Student: The target is an N-acetyltransferase domain-containing protein from Actinomycetota. Its sequence is MNPTVLIDRATEADLPAILALEETGFSASSRWVAASWSPELSGADHLVSAARAPDGVVLGVAAFQQIAEVADLNRVVVAASARGQGLGRALVAEGLAWAAERGAERMLLEVEWANEPALALYRGLGFVVISHRVNYYGTNRDALVMQRELVRGEAIA

The starting design, a 67-residue minibinder, is QIEEFFKKLLKDPNFNRLVDSAFEQVDKAIKDGDVTEDDIMNLAKQHFRRIMKYIHYRLEVFERENQ

Folding the sequences together gives this model.
Amino acid sequence: MNPTVLIDRATEADLPAILALEETGFSASSRWVAASWSPELSGADHLVSAARAPDGVVLGVAAFQQIAEVADLNRVVVAASARGQGLGRALVAEGLAWAAERGAERMLLEVEWANEPALALYRGLGFVVISHRVNYYGTNRDALVMQRELVRGEAIA
Amino acid sequence: QIEEFFKKLLKDPNFNRLVDSAFEQVDKAIKDGDVTEDDIMNLAKQHFRRIMKYIHYRLEVFERENQ
Repeated sequence: MNPTVLIDRATEADLPAILALEETGFSASSRWVAASWSPELSGADHLVSAARAPDGVVLGVAAFQQIAEVADLNRVVVAASARGQGLGRALVAEGLAWAAERGAERMLLEVEWANEPALALYRGLGFVVISHRVNYYGTNRDALVMQRELVRGEAIA
Repeated sequence: QIEEFFKKLLKDPNFNRLVDSAFEQVDKAIKDGDVTEDDIMNLAKQHFRRIMKYIHYRLEVFERENQ
């Protein structure tokens, strides 16, 4: 029997679990810390979606912010043990639905050009590349800017 | 005109909220004292990237409106 993953809104109570995901998935130079996550969890124009196992373990999160007509996907973290199960897709789909309900016209994100798994994920959700940022993450580490247009009330699969 | 764009940007309440939030959150992290200097720098970079993303988007809108 495969466990059913729940997608819901993370709160400040989830902060320790989110920090644990960051420590297992990122180096000290690229990790987000409590000061990064707390405003995402509590901000009025923010959403952190969470993927939870049936026992309540947080398997992944994604952070979004809406400013005027534009929503941004700011971070996606999925536990290494839970990757390849569609959790990233589900986490981002929750943010797309959230933004569409709030009247956002589009969602933007930035992703390293060589990150093929993330590119495949975002393209599968309807994001398209609209711009290229040379050396954005460091020398020879370019970013692609991707955009997905949103329709109010759109069903996100 | 870049001067007209800049004037619009400085009056934009969403831009001002982003900048104010960045300063407030970095200042809070410094005062709380439970993070390293590297953590402070990464937080500042995180906010800088968000601000630049917003500016770039507004610039694209401005350019389309002035074609």

What is the site like?

Tutor: It spans a helix, several strands and nearby loops, which the binder meets with its second and third helices. Every structure and binding outcome here is computed, and none is measured.

Student: What does the binder swap p.Arg50Asp do?

Tutor: It brings a large predicted loss. Arg50, in helix 3, forms a salt bridge with target Glu40. Aspartate would probably repel that acid, and the binder has no reliable placement.

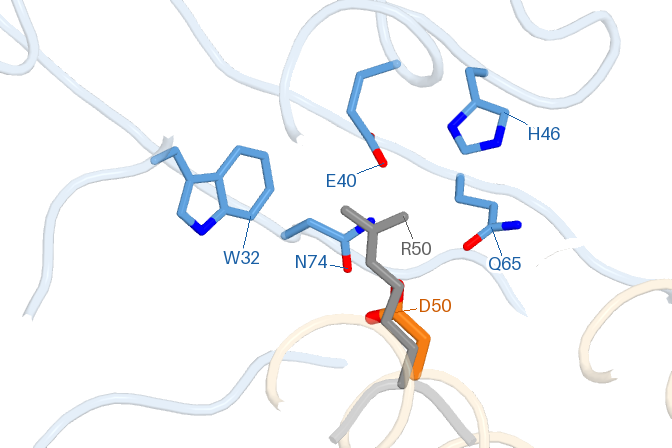
The p.Arg50Asp swap near target Glu40, Gln65 and Asn74, with the old side chain gray, the new one orange and target residues blue. Each close-up shows one of several predicted models, with close polar atoms joined by dashes; the text goes by what most predictions agree on, which may be fewer bonds.

Student: And p.Leu18Pro, in helix 2?

Tutor: Predicted affinity decreases. Leu18 rests against target Ile67, whereas the proline variant's pose is uncertain. Proline lacks a backbone NH and may disrupt the helix.

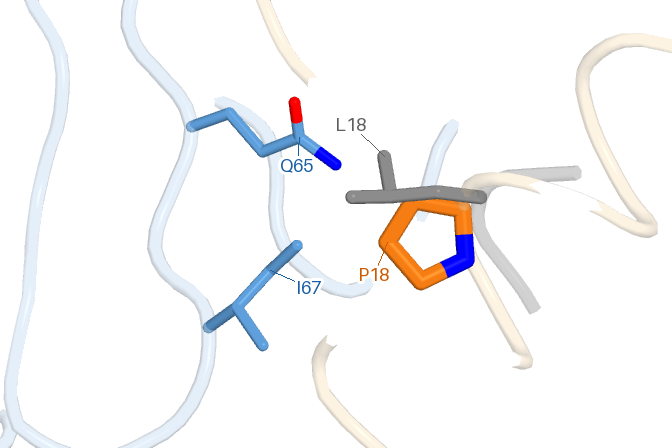
The p.Leu18Pro swap beside target Gln65 and Ile67.

Student: What about p.Leu43Trp, in helix 3?

Tutor: It comes out far behind in the prediction. Leu43 sits against target Ala35 and Ser36. Tryptophan may be too bulky there, though no dependable pose confirms this.

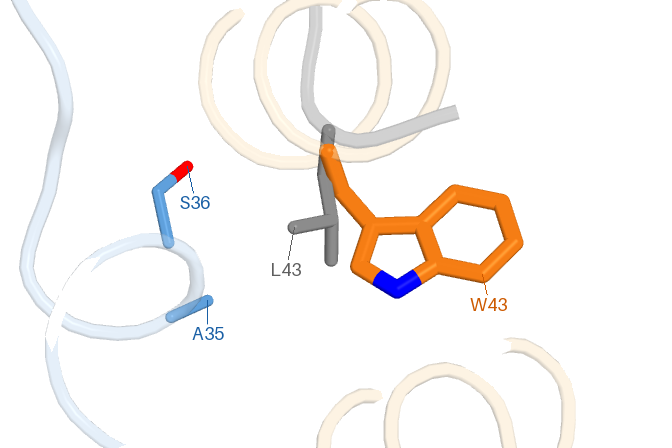
The p.Leu43Trp swap beside target Ala35 and Ser36.

Student: And p.Leu43Phe?

Tutor: This is predicted to impair binding, less severely. The placement is again doubtful, but even a single rigid ring may fit the target helix poorly.

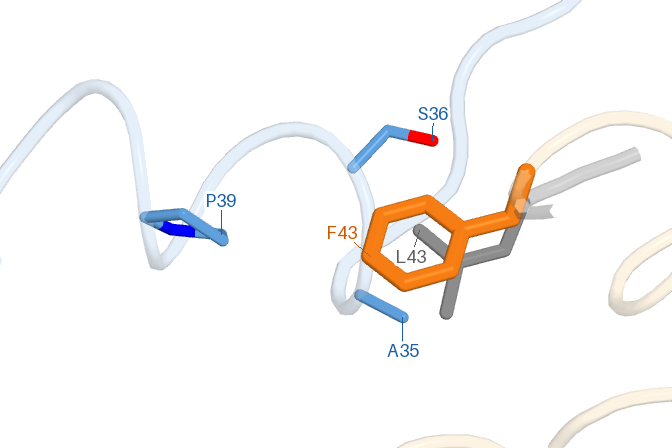
The p.Leu43Phe swap near target Ala35, Ser36 and Pro39.

Student: How do p.Leu18Lys, p.Gln46Asn and p.Tyr57Gln fare together?

Tutor: They give a predicted loss, with no trustworthy pose. Lysine puts charge by target Ile67. Asparagine shortens Gln46, which touches target Trp32 and hydrogen-bonds to Ser36. Glutamine removes a ring lying against target Glu69, Val70 and Arg106. Any could contribute.

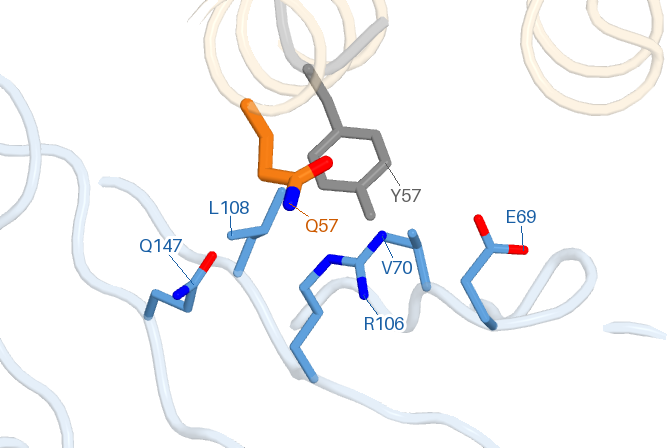
The p.Tyr57Gln swap near target Glu69, Val70 and Arg106.

Student: What happens with p.Leu43Gln?

Tutor: It is expected to reduce affinity, and the pose is unresolved. Glutamine is near leucine's size but polar, so this position seems to need both modest bulk and nonpolar character.

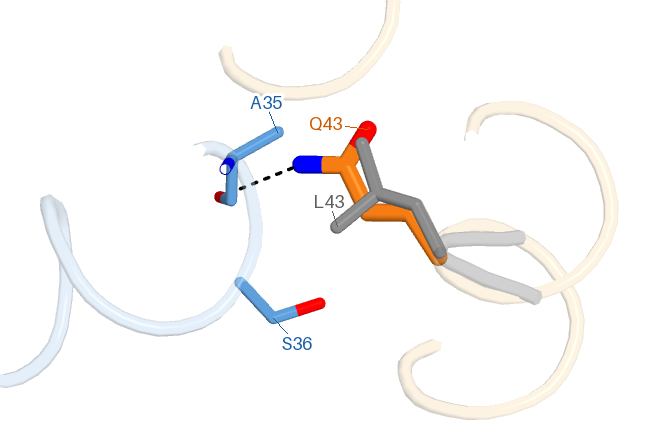
The p.Leu43Gln swap beside target Ala35 and Ser36.

Student: And p.Leu18Trp?

Tutor: Predicted affinity is essentially unchanged. Tryptophan keeps the contact with target Ile67, suggesting room for a ring. Meanwhile binder Tyr57 trades its hydrogen bond to target Glu69 for one to Arg106. The starting design remains the reference, our best so far.

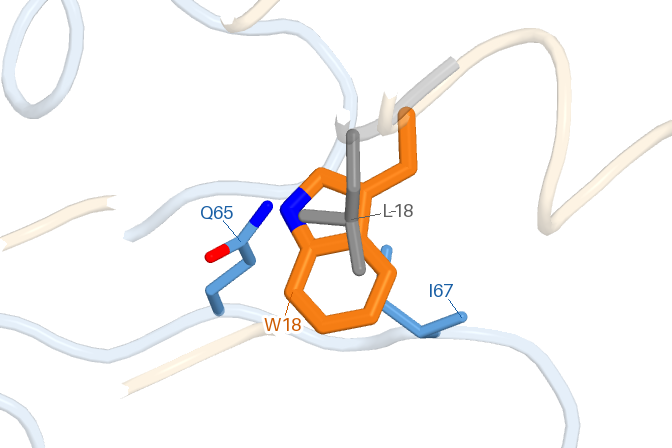
The p.Leu18Trp swap beside target Gln65 and Ile67.

Student: What does p.Lys53Glu do?

Tutor: It comes out behind in the prediction. Lys53, in helix 3, pairs with target Asp72, hydrogen-bonds to Asn74 and touches Glu110. Glutamate probably meets repulsion between those acids, and no convincing pose emerges.

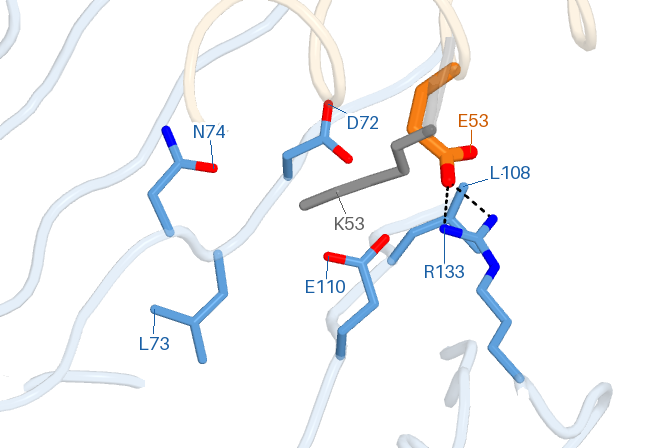
The p.Lys53Glu swap near target Asp72, Asn74 and Glu110.

Student: And p.Tyr57Glu?

Tutor: Predicted affinity increases greatly. Glutamate gives up tyrosine's contacts with target Glu69, but forms a salt bridge with Arg106 and lies against Val70 and Leu108. Binder Lys53 also gains a salt bridge with target Glu110. Better charge pairing plausibly explains the result, and this becomes the reference.

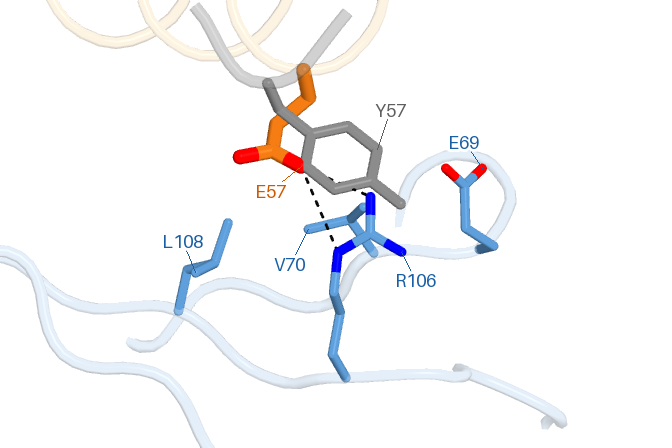
The p.Tyr57Glu swap near target Glu69, Val70, Arg106 and Leu108.

Student: What about p.Gln46Leu, p.Arg49Ile and p.Lys53Arg together?

Tutor: The step is a large predicted loss, without a credible pose. The first two swaps remove side chains that hydrogen-bond to target Ser36 and the Tyr136 backbone. Arginine keeps the charge at 53, but may fit differently between target Asp72 and Glu110. Their effects cannot be separated.

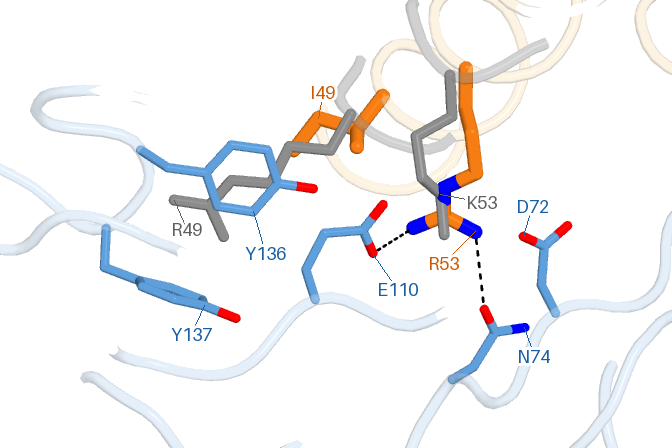
The p.Lys53Arg and p.Arg49Ile swaps near target Asp72, Glu110 and Tyr136.

Student: And p.Asn14Val, p.Leu18Tyr and p.Glu57Tyr?

Tutor: Together they are predicted to improve binding. The pose shifts, with Val14 and Tyr18 both against target Ile67, and Tyr18 also hydrogen-bonding to Asp72. The restored Tyr57 replaces the salt bridge to target Arg106 with a hydrogen bond and touches Leu108 and Ile130. Tyrosine may suit these mixed surfaces by offering both ring and hydroxyl, but no swap earns individual credit. All three enter the reference.

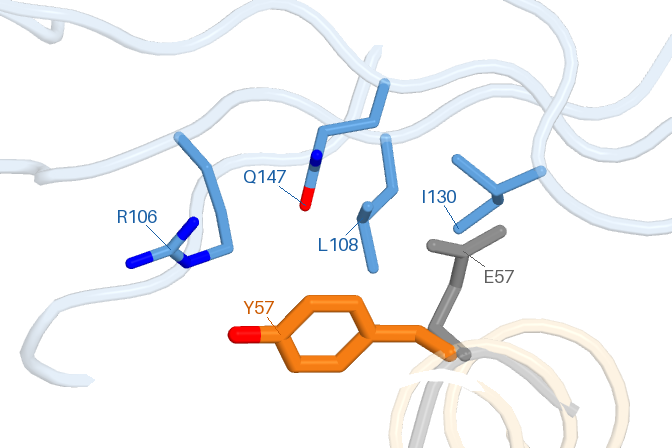
The p.Glu57Tyr swap near target Arg106, Leu108 and Ile130, with the old binder laid onto the new pose.

Student: What does p.Glu60Phe do?

Tutor: It yields a predicted gain. Glu60, late in helix 3, only grazes target Ile130, while phenylalanine settles against it. Covering that nonpolar side chain likely helps, and the reference keeps Phe60.

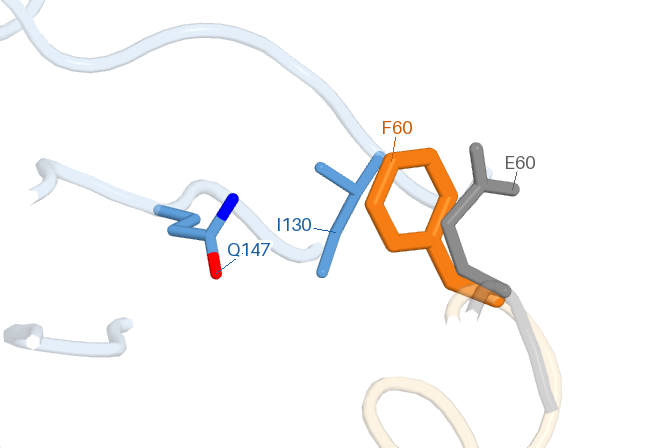
The p.Glu60Phe swap beside target Ile130 and Gln147.

Student: How about p.Arg50Met, p.Met52Gln and p.Tyr57Val?

Tutor: They are expected to reduce affinity sharply. Met50 touches target Asp72 but loses arginine's bonds to Glu40 and Gln65. Val57 keeps target Ile130 but loses Arg106 and Leu108, and binder Phe60 slips off Ile130. Position 52 is marginal either way, so I suspect the other swaps.

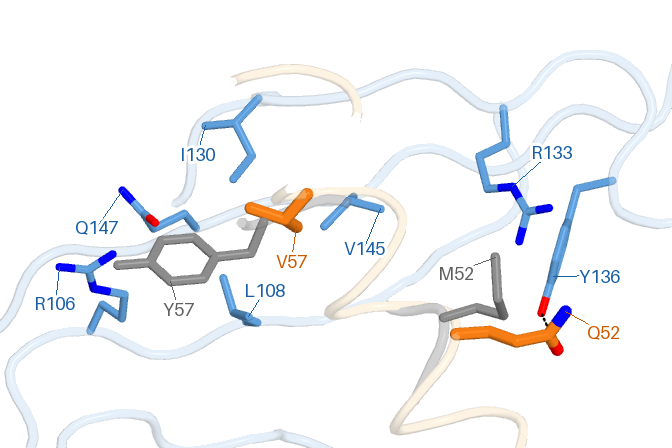
The p.Tyr57Val and p.Met52Gln swaps near target Arg106, Leu108, Ile130 and Tyr136.

Student: And p.Arg17Lys, p.Arg49Glu and p.Tyr54Ser?

Tutor: That combination comes out behind in the prediction. Lys17 still touches target Ile67 but loses the salt bridge to Asp45. Glu49 stays against target Tyr136 while bringing like charge near Glu110. Ser54 loses only faint contacts, so poorer charge matching is a plausible cause.

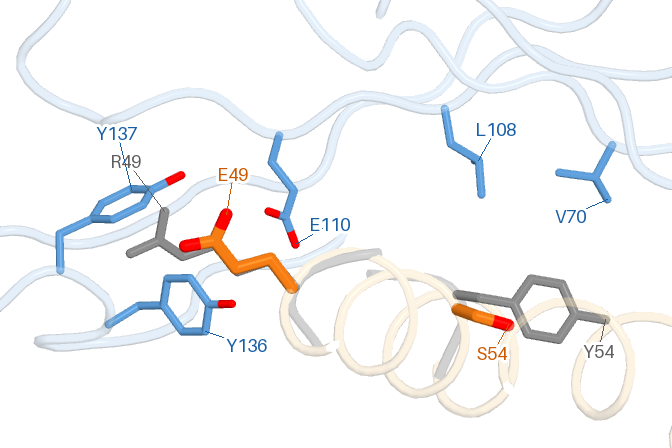
The p.Arg49Glu and p.Tyr54Ser swaps near target Val70, Glu110 and Tyr136.

Student: What about p.Asn16Gln, p.Arg50Pro and p.His56Phe?

Tutor: Predicted affinity decreases. Position 16 makes no lasting target contact either way. Pro50 loses the salt bridge to target Glu40 and may distort helix 3. Phe56 touches target Arg133 and Val145 but lacks histidine's hydrogen bond to Arg133. Either of these two swaps could be responsible.

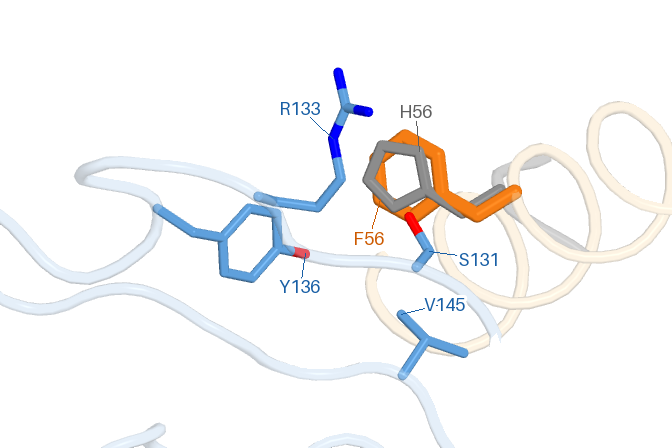
The p.His56Phe swap near target Arg133, Tyr136 and Val145.

Student: And p.Gln46Leu alone?

Tutor: The prediction stays about level, so the reference stands. Leucine keeps the contact with target Trp32 and drops the hydrogen bond to Ser36, which appears dispensable in this design.

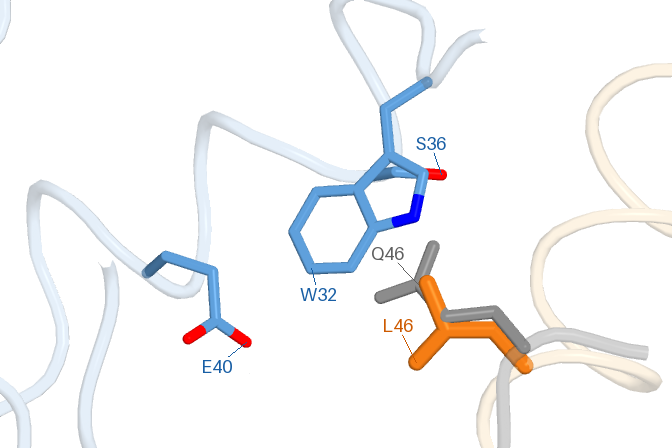
The p.Gln46Leu swap near target Trp32, Ser36 and Glu40.

Student: Which design is best overall?

Tutor: The one carrying p.Asn14Val, p.Leu18Tyr and p.Glu60Phe, with Tyr57 as at the start. It comes out far ahead of the starting design in the prediction, with a confidently modelled interface. Its sequence is QIEEFFKKLLKDPVFNRYVDSAFEQVDKAIKDGDVTEDDIMNLAKQHFRRIMKYIHYRLFVFERENQ

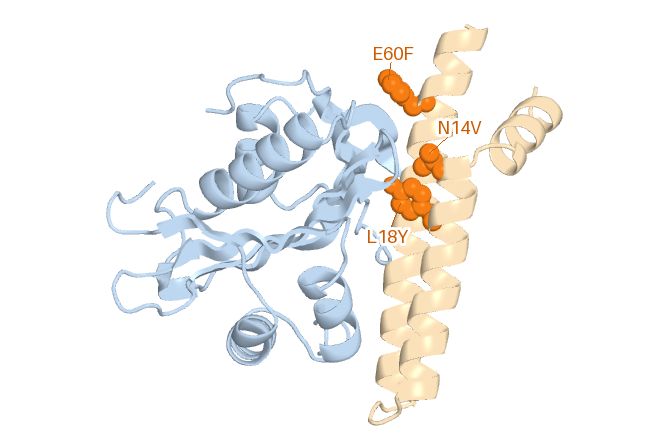
The whole final complex, with the target pale blue, the binder pale orange and side chains that differ from the start as orange spheres.

Student: So what does this target want from a binder?

Tutor: The predictions favor positive side chains at binder positions 50 and 53, facing target Glu40 and Asp72, and probably arginine at 17 for Asp45. They favor leucine at 43 against the target helix and phenylalanine at 60 over Ile130. Val14 and Tyr18 suit the patch around target Ile67, though they are only assessed within a combined step. Position 57 does best engaging target Arg106 and Leu108, with glutamate or, in the shifted pose, tyrosine. Position 46 accepts glutamine or leucine against target Trp32.

They disfavor acids at 50, 53 and possibly 49, prolines within the contacting helices, and aromatic rings or glutamine at 43.